# Fitting a helical minibinder to an MPN domain

How does a binder cover a surface where greasy and charged side chains sit side by side? The site on this bacterial MPN domain-containing protein is largely helical, with leucine, isoleucine and alanine mixed among arginine, lysine and glutamate. Covering it means displacing water from both kinds of chemistry.

Target sequence: MSQLSFSSFDSSLMVRDAQGRYLLATAEQILEAARQAIERKMQRGTAFTSPAAVKEYLRAKLAGFEHEVFAVLFMDTQHRLIEYAEMFRGTIDGASVYPRELVKEALRLNAAAVIVSHNHPSGNPEPSAADRALTSQIKQALGQVDVRVLDHVIVAGTDTTSFAERGLI

Starting binder, 80 residues: SDEEEREELIRELMELIVRAIRILEELDQEEPTEEVERRDERVFITLQRNVVILEMLEKGRADHREVREHIAIAAEVLSQ

All structures and binding effects here were computed, and would need experiments to confirm them. Each trial changed the binder, building on the best design so far, and was judged against that design.

## The middle of helix 2

The first variant combined Phe44Ile, Gln48Lys and Leu54Phe, and was predicted to be a severely compromised binder. Originally, Phe44 lay against the target's Ile38, Lys41 and Met42, Gln48 against its Ile38, Glu56 and Tyr57, and Leu54 against its Leu31. The variant could not be placed reliably on the target, and no single change could be blamed.

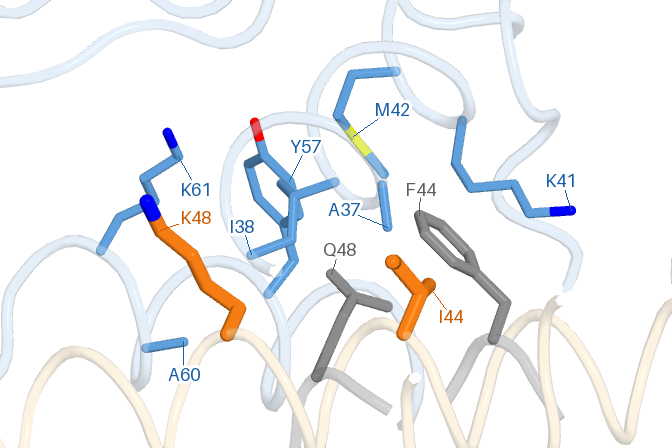
Gln48Lys and Phe44Ile near target Ile38, Lys41, Met42 and Tyr57, with old side chains gray, new ones orange and target residues blue. These views use one predicted model apiece and draw its polar contacts as dashes; only those that persist from model to model count as bonds in the text.

Gln48Arg alone was a variant to drop, with far weaker predicted binding. Besides packing, the glutamine had donated or accepted a hydrogen bond at the backbone of target Tyr57. With arginine, no dependable bound arrangement emerged. A long, charged side chain may be too costly to bury beside target Ile38 and Tyr57.

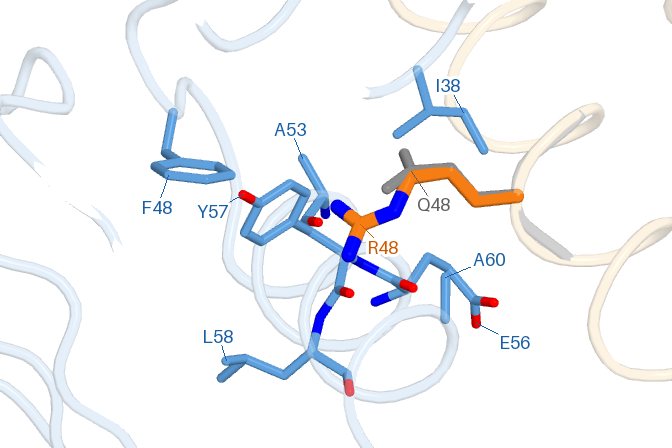
Gln48Arg, laid onto the earlier design's pose, among target Ile38, Glu56 and Tyr57.

The Gln48Met variant was expected to bind far more tightly, and became the best design so far. Methionine gave up the backbone hydrogen bond but still nestled against target Ile38, Glu56 and Tyr57, while binder Ile45 gained contact with target Ala52. This spot probably rewards a flexible, nonpolar side chain, which sheds water more cheaply than an amide does.

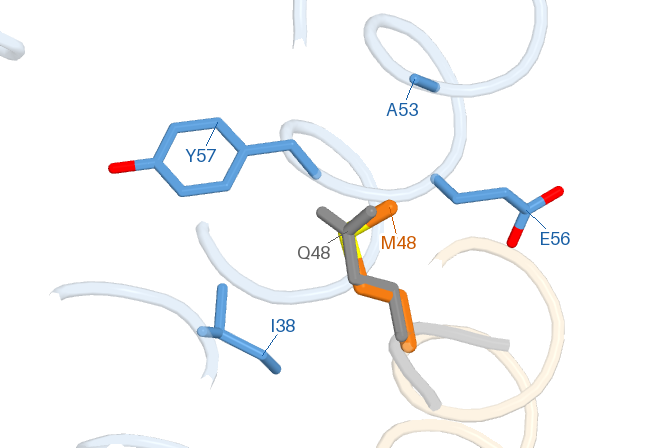
Gln48Met beside target Ile38, Ala53, Glu56 and Tyr57.

## The flanking contacts on all three helices

Met14Thr with Ile45Asn behaved as a weaker binder in the predictions and was set aside. Met14 had spread across target Leu13, Ala25, Thr26, Ala27 and Ile30, whereas threonine reached only Ala27 and Ile30. Ile45 had covered target Ala52 and Ala53, whereas asparagine merely grazed Ala53 and Glu56. Both changes traded hydrophobic coverage for polarity, so either could account for the loss.

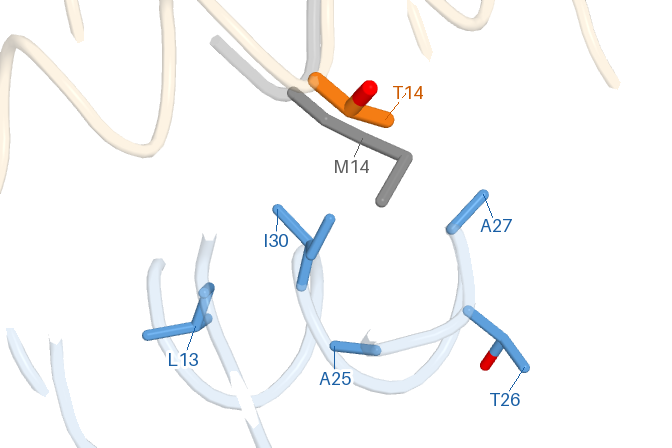
Met14Thr near target Leu13, Ala25, Thr26, Ala27 and Ile30.

The variant with Ile53Tyr, Glu58Leu and Glu66Arg was a keeper, predicted to bind better. Positions 53 and 66 had lacked stable partners. Now Tyr53 leaned on target Thr158, and Arg66 hydrogen-bonded to that threonine and formed a salt bridge with target Asp159. Leu58 met target Ala27 as glutamate had, but without a charge. Binder Ile21 lost contact with target Ala33. All three changes went forward, their separate contributions unresolved.

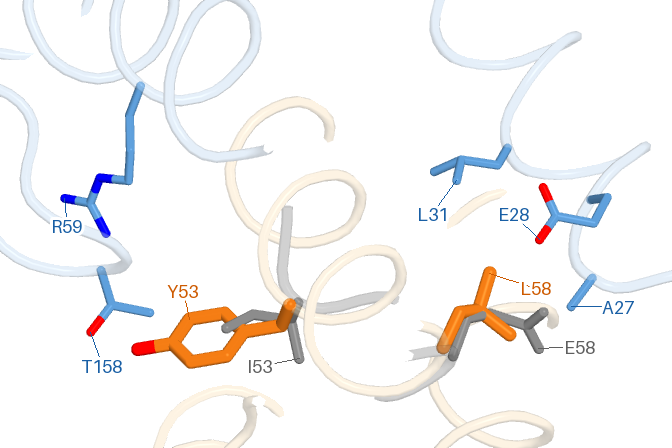
Glu58Leu and Ile53Tyr with target Ala27, Leu31, Arg59 and Thr158.

Leu58Met with Arg66Lys was expected to bind about as well as the best design so far, and was not adopted. Methionine extended beyond target Ala27 to Glu28 and Leu31. Lysine kept the bridge to target Asp159 but lost the hydrogen bond to Thr158. The effects may have cancelled, or both may have been small.

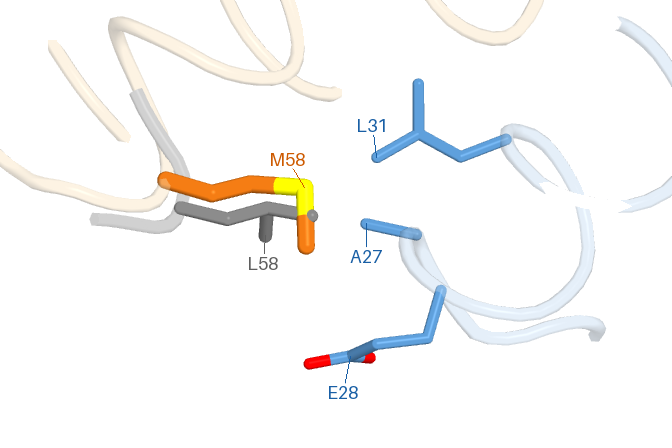
Leu58Met beside target Ala27, Glu28 and Leu31.

Arg49Lys was modelled as an equivalent binder, so arginine stayed. Arg49 had formed a salt bridge with target Glu56 while sitting near the like charge of target Arg59. Lysine simply rested against Glu56. Losing an attraction and a repulsion together may have left the balance unchanged.

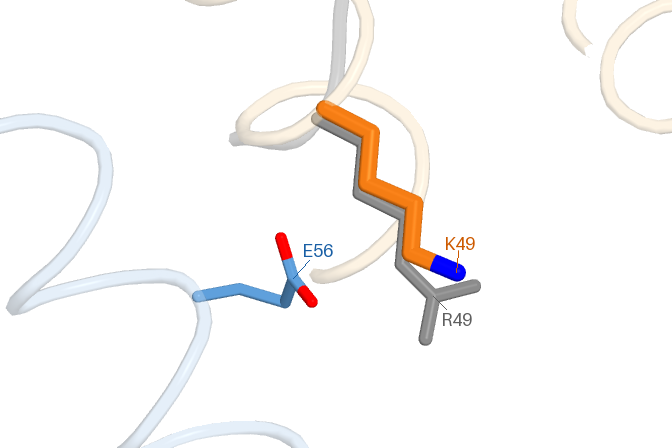
Arg49Lys next to target Glu56.

Leu24Tyr, Glu55Ile and Arg66Tyr together brought no predicted gain or loss, and were left behind. Tyr24 reached target Lys41, where leucine had made no lasting contact. Ile55 stayed on target Leu31 but lacked glutamate's salt bridge to Arg35, and Tyr66 let go of target Thr158 and Asp159. New packing may have offset the lost polar contacts.

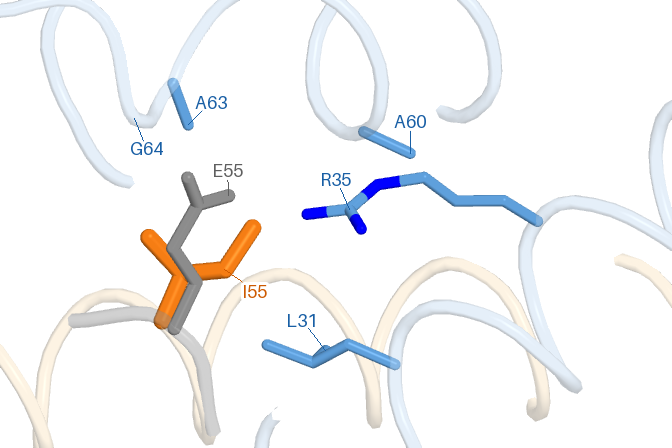
Glu55Ile among target Leu31, Arg35, Ala60 and Ala63.

Arg66Glu, a return to the starting residue, was expected to match the best design so far, and Arg66 remained. Glutamate still hydrogen-bonded to target Thr158, but put a negative charge near target Asp159. The salt bridge therefore seemed to matter little, suggesting that the earlier gain came from Tyr53, Leu58 or both.

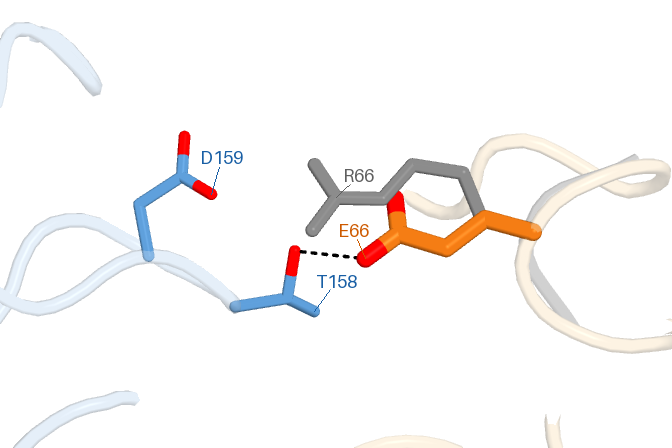
Arg66Glu beside target Thr158 and Asp159.

## The ends of helices 1 and 2

Asp28Ala behaved as an equivalent binder in the predictions and was not retained. Neither side chain held a consistent target contact in this comparison. Asp28 had paired with target Arg44 in the starting model, but that bridge was apparently intermittent and dispensable.

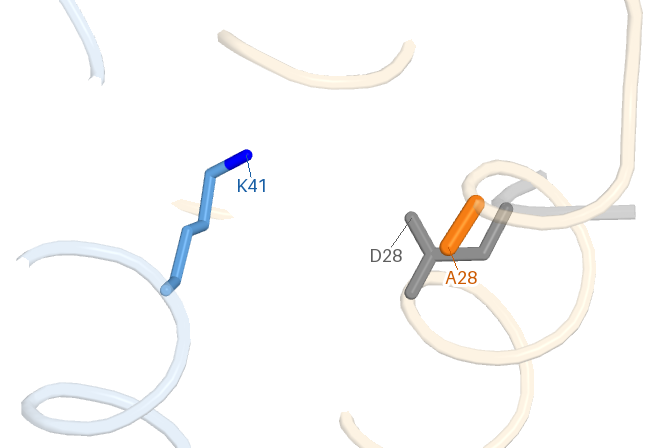
Asp28Ala with target Lys41.

Glu55Ile with Lys59Met earned its place, with better predicted binding, and both changes were carried forward. Ile55 again kept contact with target Leu31 and surrendered the bridge to Arg35. Met59 lay against target Gly64, whose backbone lysine had hydrogen-bonded. Binder Ile21 and Val52 also picked up target Ala33 and Thr158, respectively. Nonpolar coverage seemed to suit this edge, though neither change was tested alone and Glu55Ile had already appeared in a neutral combination.

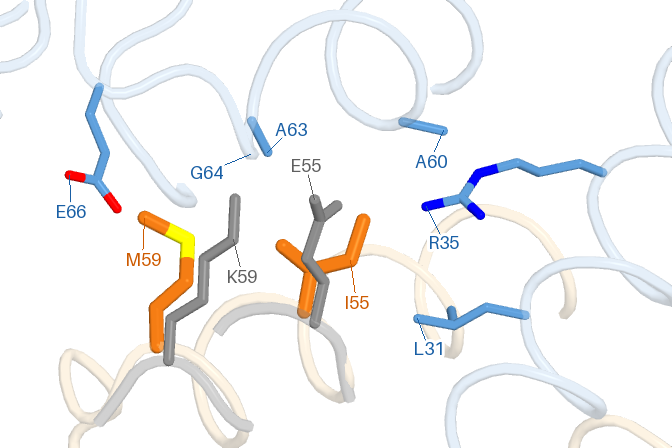
Glu55Ile and Lys59Met near target Leu31, Arg35, Ala63 and Gly64.

## The face of helix 1

Ile17Tyr with Arg66Asn was expected to bind far less tightly and was discarded. Ile17 had touched target Ile30, and tyrosine reached on to Ala33 and Ala34. Binder Ile21 lost those same alanines, binder Val18 lost target Leu13, and Asn66 held neither of arginine's partners. Since position 66 had tolerated other replacements, the bulky ring disturbing its neighbours is the likelier cause, though this trial did not isolate it.

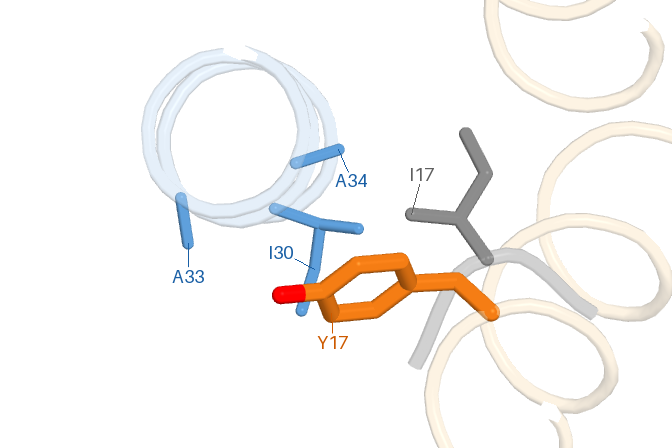
Ile17Tyr against target Ile30, Ala33 and Ala34.

Arg22Gln was computed to be an equivalent binder, and arginine was kept. Glutamine lost the hydrogen bond to the backbone of target Phe6 and found no replacement. Water may satisfy that backbone about as well as the binder did.

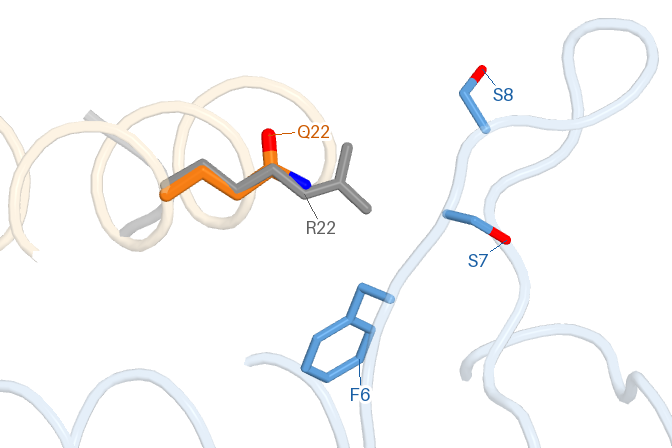
Arg22Gln near target Phe6, Ser7 and Ser8.

## The central packing surface

Phe44Glu with Met48Tyr was one to drop, with weaker predicted binding. Glu44 still touched target Lys41 and hydrogen-bonded to the backbone of target Phe48, but abandoned Ile38 and Met42. Binder Tyr48 kept methionine's partners and added target Ala53. Elsewhere, binder Glu25 gained a salt bridge to target Arg40, and binder Arg61 lost its hydrogen bond to the backbone of target Pro121. Losing the ring at 44, crowding at 48, or both could explain the result.

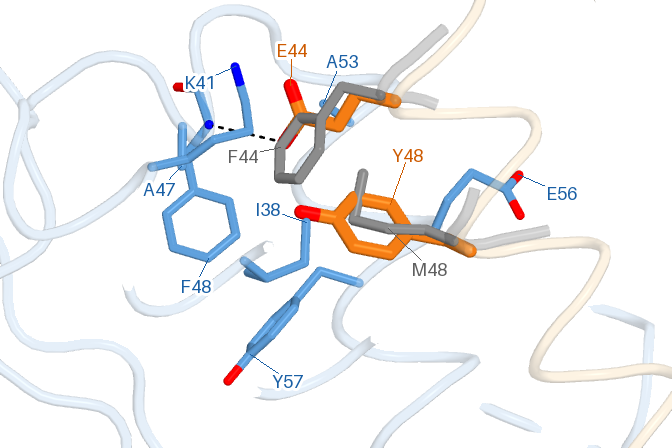
Met48Tyr and Phe44Glu among target Ile38, Lys41, Phe48, Ala53 and Tyr57.

The variant with Ile45Trp, Met48Asn and Arg61Met was expected to bind much less tightly and was rejected. Tryptophan left target Ala52 and spread over Phe48, Ala53, Glu56 and Tyr57. Asn48 kept target Ile38 but exchanged Glu56 and Tyr57 for Ala60, and Met61 lost the bond to target Pro121. A penalty for putting an amide back at binder position 48 would fit the earlier trials, but the other changes may have contributed.

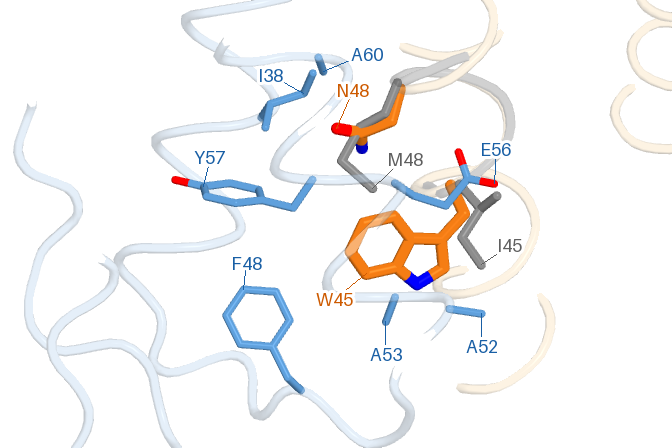
Met48Asn and Ile45Trp with target Ile38, Phe48, Ala53, Glu56 and Tyr57.

Met14Phe with Val51Tyr was modelled as equivalent to the best design so far, and was not taken up. Phe14 covered the same target residues as methionine. Where Val51 had touched only target Leu31, tyrosine added Ala34, Arg35, Ile38 and Ala60, with a hydrogen bond to Arg35. However, binder Val18, Ile21 and Val52 lost target Leu13, Ala34 and Thr158, respectively, so local gains may have been paid for nearby.

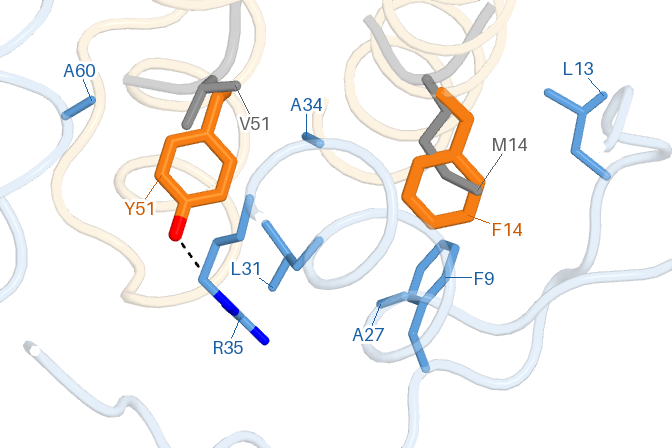
Met14Phe and Val51Tyr near target Leu13, Ala27, Leu31, Ala34 and Arg35.

## The whole interface

The overall best design carried Gln48Met, Ile53Tyr, Glu55Ile, Glu58Leu, Lys59Met and Glu66Arg. It was predicted to bind far better than the start, with a confidently modelled interface.

Final binder: SDEEEREELIRELMELIVRAIRILEELDQEEPTEEVERRDERVFITLMRNVVYLIMLLMGRADHRRVREHIAIAAEVLSQ

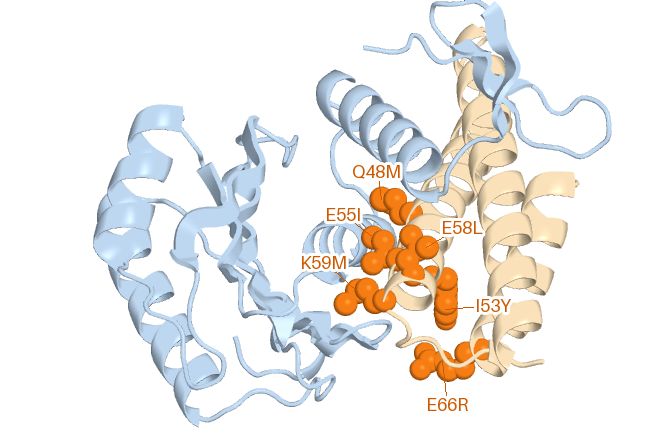
The final complex, with the target pale blue, the binder pale orange and side chains that differ from the start as orange spheres.

The predictions favored a largely nonpolar face on binder helix 2. The clearest preference was at position 48, for methionine against target Ile38, Glu56 and Tyr57. Glutamine and arginine did far worse there, and combinations containing lysine, asparagine or tyrosine also lost ground. Grouped changes supported, less directly, keeping hydrophobic residues at binder positions 14, 44 and 45, and isoleucine at 17. They also favored Tyr53 with Leu58, facing target Thr158 and Ala27, and Ile55 with Met59, facing target Leu31 and Gly64.

The polar contacts at binder positions 22, 28, 49 and 66 appeared negotiable. Overall, the predictions favored keeping charges and amides off the central packing positions, and avoiding large rings that gain their own contacts at their neighbours' expense.